Client: The target is an HTH arsR-type domain-containing protein: MSALHPDLAQMSVDKVLAALGHPIRLAVVRTLAAHGETYCGAIDTGASPSTMTTHWRILRESGVTSQRLDGRRHYMSLRRDDLDALCPGLLDAVLAAPTGDLSR

The starting nanobody is: EVQLVESGGGVVQPGGSLRLSCAASGFIFSNSYMSWVRQAPGKGPEWVSSIELAVGLQLYADSVKGRFTISRDNSKNTLYLQMNSLRPEDTALYYCARDDFVQGPGSYDVSSQGTLVTVSS

The predicted pose of the binder on its target:
Amino acid sequence: MSALHPDLAQMSVDKVLAALGHPIRLAVVRTLAAHGETYCGAIDTGASPSTMTTHWRILRESGVTSQRLDGRRHYMSLRRDDLDALCPGLLDAVLAAPTGDLSR
Amino acid sequence: EVQLVESGGGVVQPGGSLRLSCAASGFIFSNSYMSWVRQAPGKGPEWVSSIELAVGLQLYADSVKGRFTISRDNSKNTLYLQMNSLRPEDTALYYCARDDFVQGPGSYDVSSQGTLVTVSS
């Protein structure tokens, strides 16, 4: 059957934090927040296809993203409501964090 | 105080190239998610491309993918759009915009006035 997405009851903060703990996955999350549902193949990170497949799986299996198949295209979106239910304010804090500017 | 000022538009033949620039001021450009939008005569706005703030993740509309390249130079507070292999249907007013995460997807809180690109033989 289709790709596995955890139910909210199966999600945990430690797995979500681990999934967000990579620069590429954070950039994907920011892109989904700004653009909305996005075709996986439209995202250009410079990483190999196999590396990106691993990143997509990590985000999906943690519950950070959901994935929808439409024809041959896989579309990703943020599970914002579920993330907010799991850990209120977490996603907003991640999105508000300045990149590389923690000293000042 | 927040401003975006674009330049680089003009008239070009099909198959030609142009490079648009967008100078930003009044905000921390390096923390902004930036987009290019175009509006053809008699049409509504069409999103063209976006670039992410940290790793420079790029997005393109299907109609321009492979021909246009978005980039940014944070040291110059400038966003770029390199347009290659231009077609008559690329004729439009092009403007840059800052995305607003708080208002949801596709929300722009600042945009430039726009620069006209005309592609005709």

Consultant: All structures and effects on binding discussed here are computed, not measured.

Client: Numbering each chain sequentially, what does L57Y do in the binder's CDR2 loop?

Consultant: Predicted affinity falls sharply. L57 nestles among target A27, V28, T31, I43 and T45, whereas the tyrosine mutant has no reliable pose. This largely nonpolar pocket probably lacks room for the ring, and leucine stays.

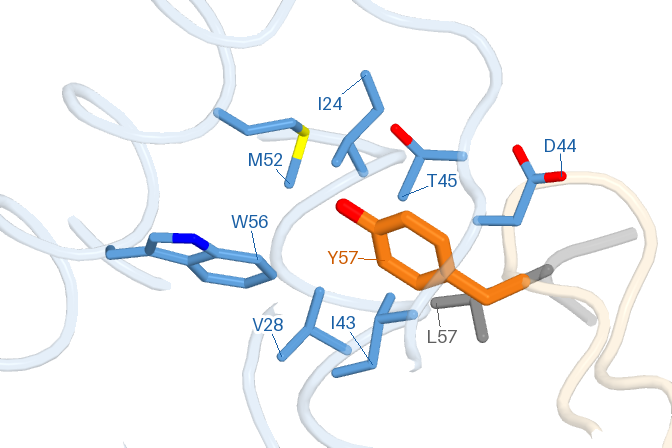
L57Y overlaid on the earlier pose near target V28, I43 and T45, with the old side chain gray, the new one orange and target residues blue. In every panel, a dashed line is a polar contact in that particular model; the description keeps to bonds found in a majority of the models.

Client: What about V55S in the same loop?

Consultant: This mutant is predicted to bind far more weakly. V55 rests against target P23, and with serine the binder cannot be placed confidently. A small hydroxyl group is presumably a poor partner for proline's hydrocarbon ring.

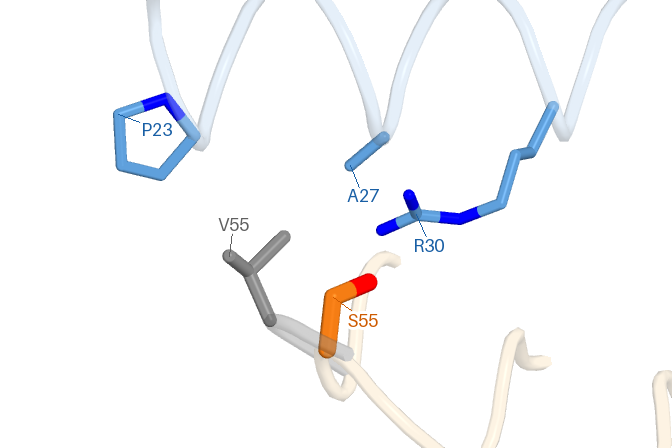
V55S with target P23, A27 and R30.

Client: And S30M, in CDR1?

Consultant: Predicted affinity is essentially unchanged. Serine and methionine both just graze target T99, so the longer chain finds nothing more to hold. The starting design remains the incumbent.

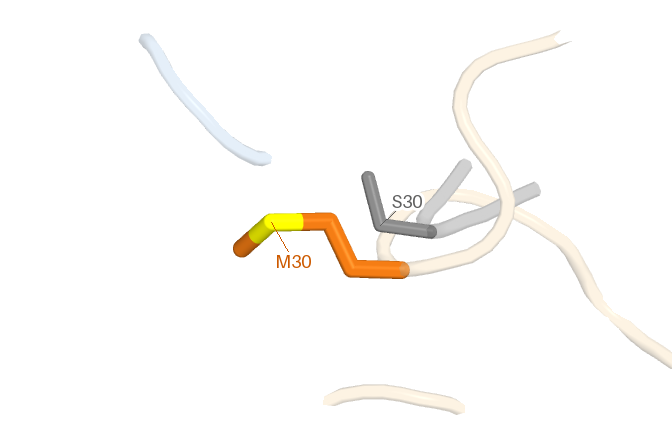
S30M, with no target residue close enough to draw.

Client: How do L59G and P105A fare together?

Consultant: They are predicted to destabilize the complex greatly. Binder L59 covers target H35, T38, A42 and I43, while P105 in CDR3 meets target H35 and G36. The mutant has no dependable pose. Both replacements remove nonpolar surface, but their effects cannot be separated.

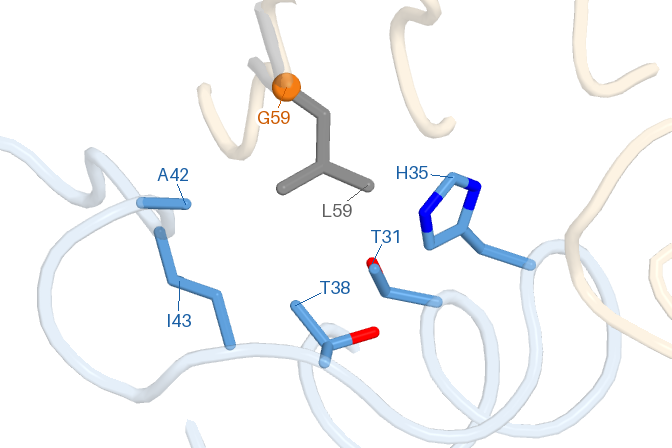
L59G overlaid on the earlier pose, with target H35, T38, A42 and I43.

Client: What happens with A54H in CDR2?

Consultant: It comes out level in the prediction and is not kept. Histidine lies against target T99 just as alanine does, suggesting spare room but no reward for filling it.

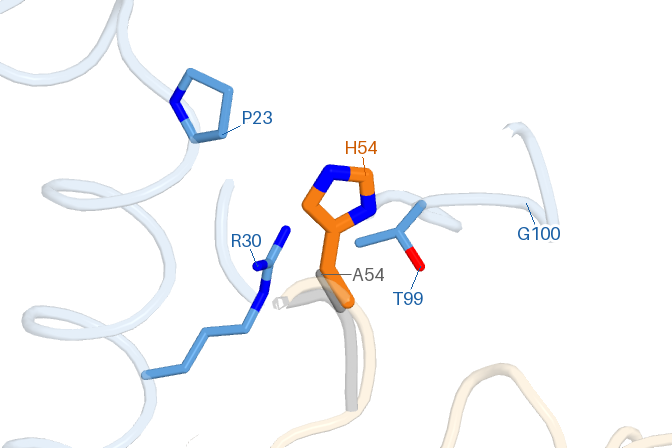
A54H with target P23, R30 and T99.

Client: Suppose L53H in CDR2 is paired with F101I in CDR3?

Consultant: Predicted affinity rises greatly, making this the incumbent. L53 leans on target R30, whereas histidine only brushes R30 and T99. Isoleucine keeps phenylalanine's contacts with target R30 and A34 and trades A33 for L95. Elsewhere, binder N31 gains a hydrogen bond to target T99, and binder V102 gains packing on target D92 and a backbone hydrogen bond to R80. The smaller, branched side chain may let CDR3 settle better, though neither replacement can be credited alone.

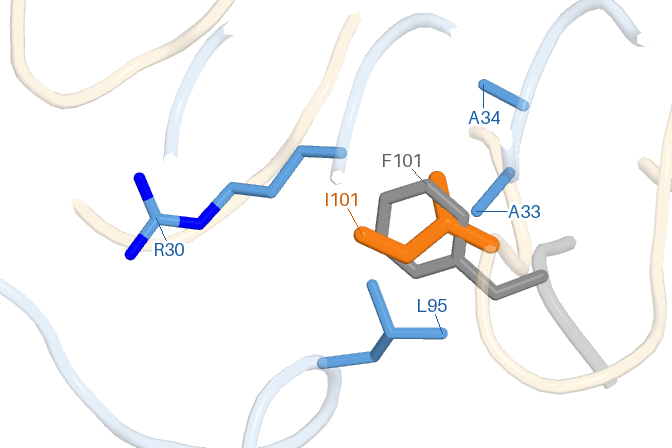
F101I with target R30, A33, A34 and L95.

Client: What does L59Y do to this incumbent?

Consultant: The mutant comes out far behind in the prediction. Leucine's fit against target H35, T38, A42 and I43 gives way to an uncertain pose. A rigid aromatic ring may suit that surface less well.

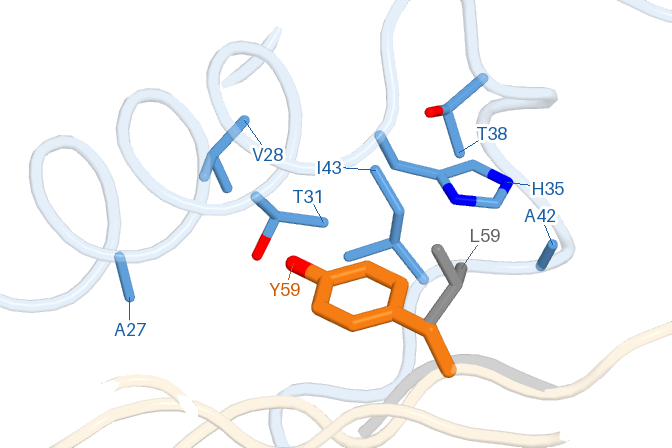
L59Y overlaid on the earlier pose, with target T31, H35, T38, A42 and I43.

Client: And I28T, in CDR1?

Consultant: It is predicted to bind more tightly and is carried forward. Neither residue touches the target consistently, so the contacts do not explain the gain.

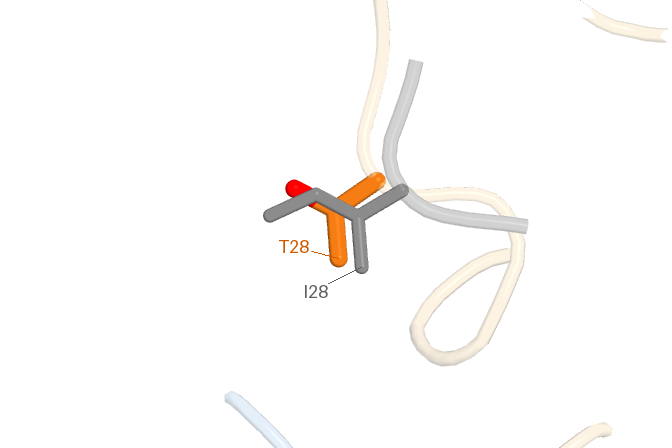
I28T, with no target residue within drawing range.

Client: How does H53F compare?

Consultant: Predicted affinity holds about steady, so histidine stays. In this incumbent H53 sits against target T99, and phenylalanine adds R30. Binder Y33 gains a hydrogen bond to target T31, but binder N31 loses one to the target T99 backbone, and binder I101 loses a contact it now has with target A33. These shifts may cancel.

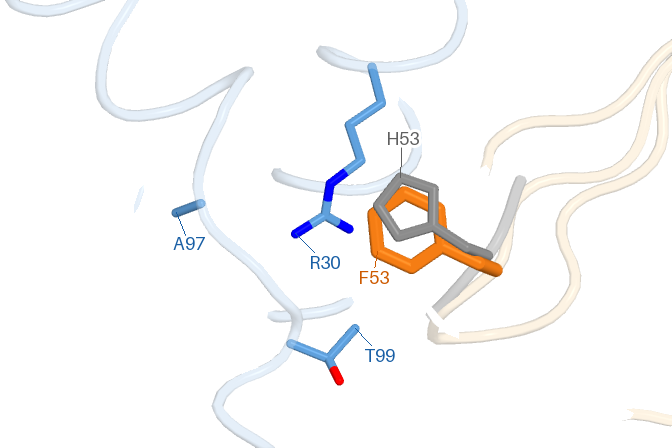
H53F with target R30, A97 and T99.

Client: What about Q58K, at the end of CDR2?

Consultant: The replacement is predicted to stabilize the complex and joins the incumbent. Glutamine only skims target A42, while lysine forms a backbone-to-backbone hydrogen bond with target D44. Binder Y33 gains hydrogen bonds to target T31 and H35 and packing on H35, although binder I101 loses target A33 and binder V102 loses its bond to target R80. Positive charge near the acidic D44 might help, but no salt bridge appears.

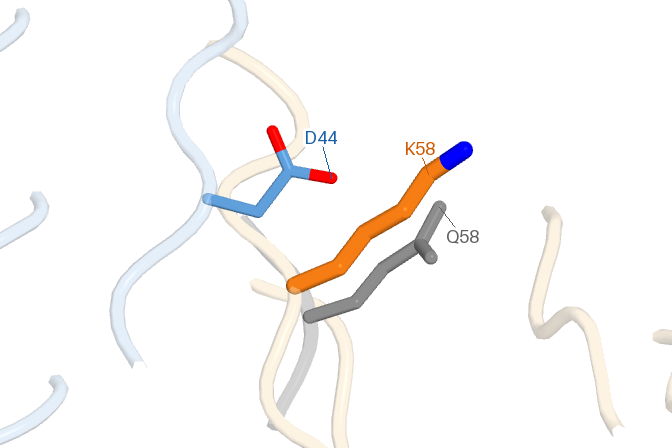
Q58K with target D44.

Client: And G56H in CDR2 with G104V in CDR3?

Consultant: Predicted affinity falls. Position 56 hardly reaches target D44 either way, and valine loses G104's faint contact with target A33 and A34. Binder P105 also leaves target H35 and G36, and binder H53 leaves target T99. Glycine permits backbone shapes that other residues resist, so either replacement could be distorting its loop.

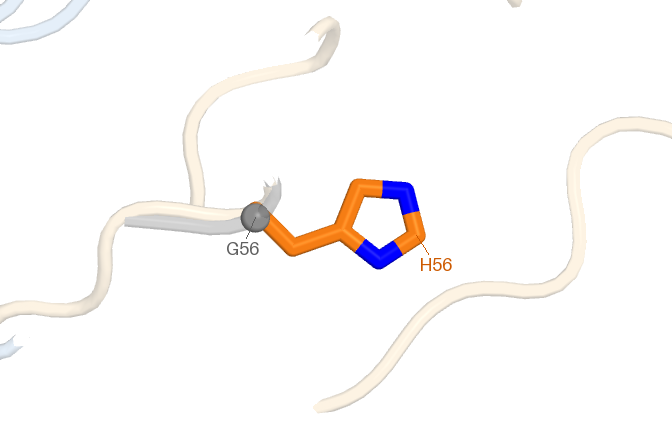
G56H, with no target residue near enough to show.

Client: What does G106F do in CDR3?

Consultant: It ties with the incumbent in the prediction and is not adopted. The backbone hydrogen bond to target A34 survives, and the ring adds packing against target H35. An extra contact need not improve a design.

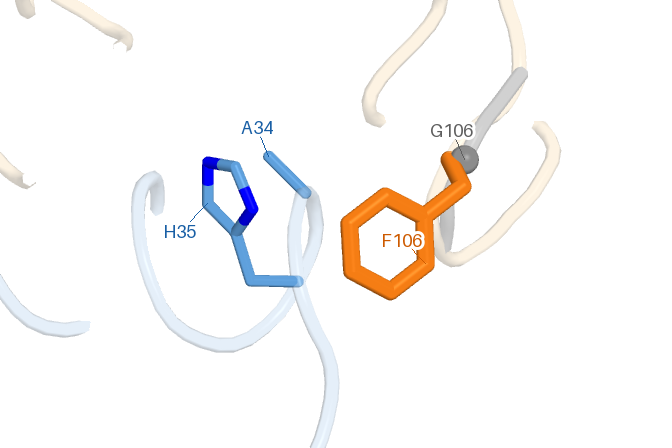
G106F with target A34 and H35.

Client: How about N31G together with G56D?

Consultant: The pair is predicted to bind much more weakly. Binder N31 lies against target P98 and hydrogen bonds to T99, including its backbone, while glycine scarcely reaches T99. Binder E52 and A54 also lose packing on target R30 and T99, respectively. Aspartate, like G56, only grazes target D44, but brings a like charge near it. Lost hydrogen bonds, repulsion or both could be responsible.

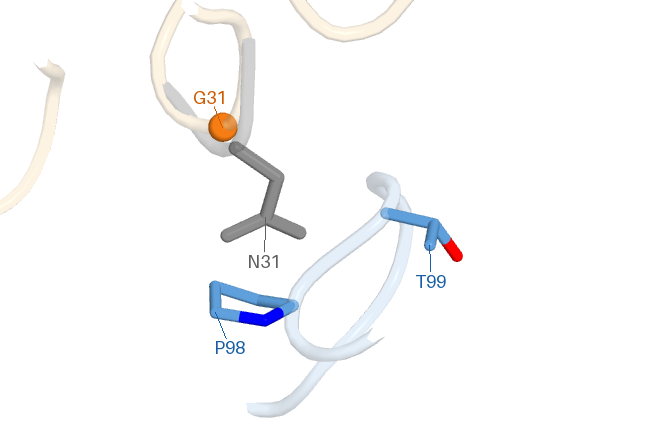
N31G with target P98 and T99.

Client: What follows from Y33N in CDR1?

Consultant: Predicted affinity falls steeply. Tyrosine spans target R30, T31, A34 and H35, hydrogen bonding to T31 and H35. Asparagine is polar too, but apparently too short, merely brushing R30 and A34. Despite some new packing elsewhere, binder S50 and K58 lose their hydrogen bonds to target H35 and D44, and binder L57 loses target T31.

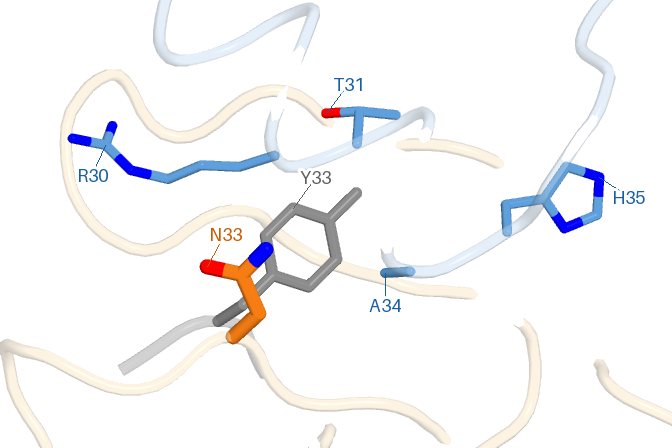
Y33N with target R30, T31, A34 and H35.

Client: And L59Y, now that the incumbent carries T28 and K58?

Consultant: It comes out behind in the prediction, by less than before. This time tyrosine keeps leucine's target partners, H35, T38, A42 and I43, and adds T31. The contacts alone do not explain the loss, though leucine's shape may simply fit better.

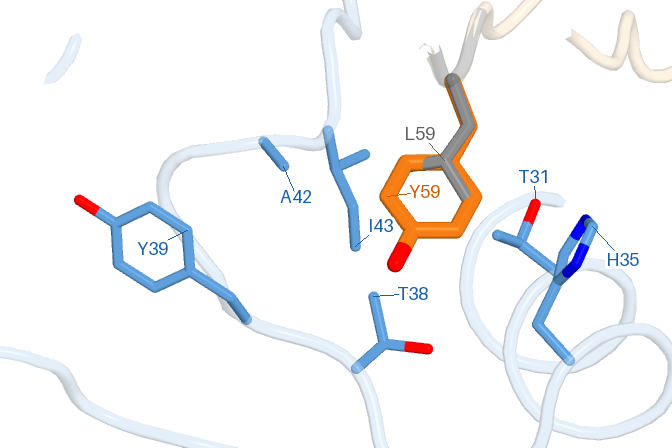
L59Y with target T31, H35, T38, A42 and I43.

Client: What about S32A in CDR1?

Consultant: There is no appreciable change in predicted affinity, and serine stays. Neither residue makes a lasting target contact, so the hydroxyl seems dispensable.

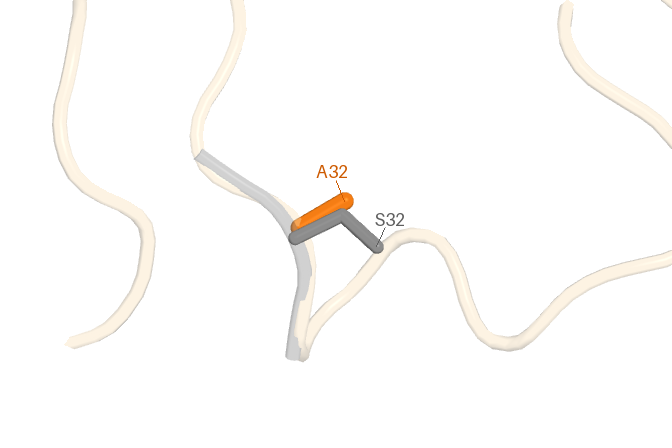
S32A, with no target residue close enough to appear.

Client: How do E52T and G56L fare together in CDR2?

Consultant: They are predicted to destabilize the complex severely. Binder E52 lies against target A27 and R30 and forms a salt bridge with R30, while binder G56 has only a glancing contact with target D44. The mutant yields no trustworthy pose. Short, neutral threonine cannot supply that charge pairing, but leucine in place of glycine may also contribute.

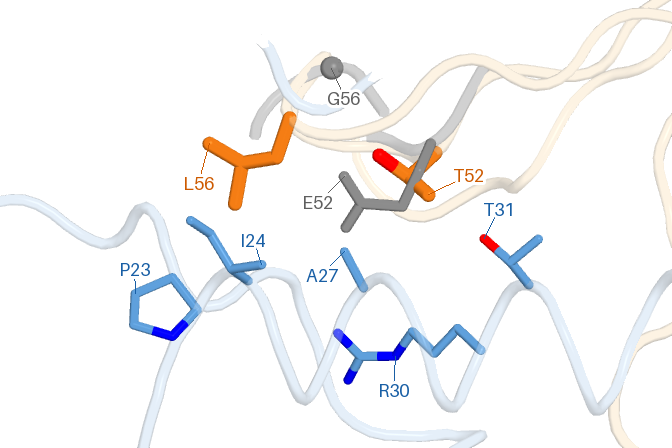
E52T and G56L with target P23, I24, A27, R30 and T31.

Client: Which design is best overall?

Consultant: The incumbent carrying I28T, L53H, Q58K and F101I is predicted to bind far more tightly than the start, with a confidently modelled interface. Its sequence is: EVQLVESGGGVVQPGGSLRLSCAASGFTFSNSYMSWVRQAPGKGPEWVSSIEHAVGLKLYADSVKGRFTISRDNSKNTLYLQMNSLRPEDTALYYCARDDIVQGPGSYDVSSQGTLVTVSS

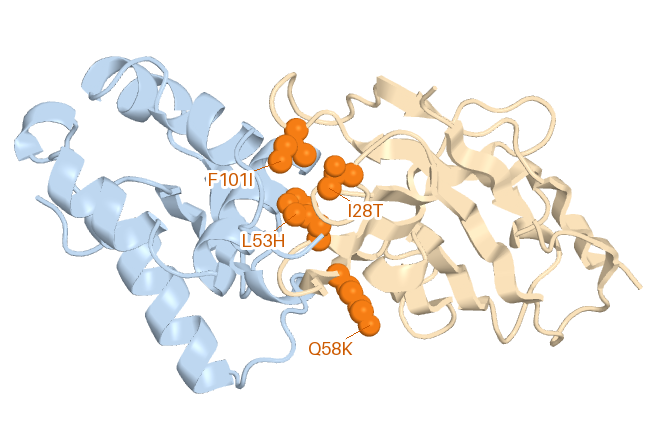
The whole final complex, with the target pale blue, the binder pale orange and side chains that differ from the start as orange spheres.

Client: What does this target want from a binder?

Consultant: The predictions favor close coverage of the target's helical face from P23 to H35 and the neighboring A42 to T45. On the binder, that means tyrosine at 33 for reach and hydrogen bonding, valine at 55, and leucines at 57 and 59 for aliphatic packing. They also favor lysine at 58, whose backbone pairs with target D44, and threonine at 28, for reasons the contacts leave open.

Paired replacements give less direct support for binder E52 opposite target R30, binder N31 hydrogen bonding to target T99, and binder H53 together with I101, which reaches target L95. Binder positions 30, 32, 53, 54 and 106 tolerate the single replacements tried, without benefit.

The predictions disfavor tyrosine at binder 57 or 59, serine at 55 and a short side chain at 33. Every mutant that replaces binder G56, G104 or P105 also falls behind, always alongside another replacement, so keeping those loop residues is the cautious choice.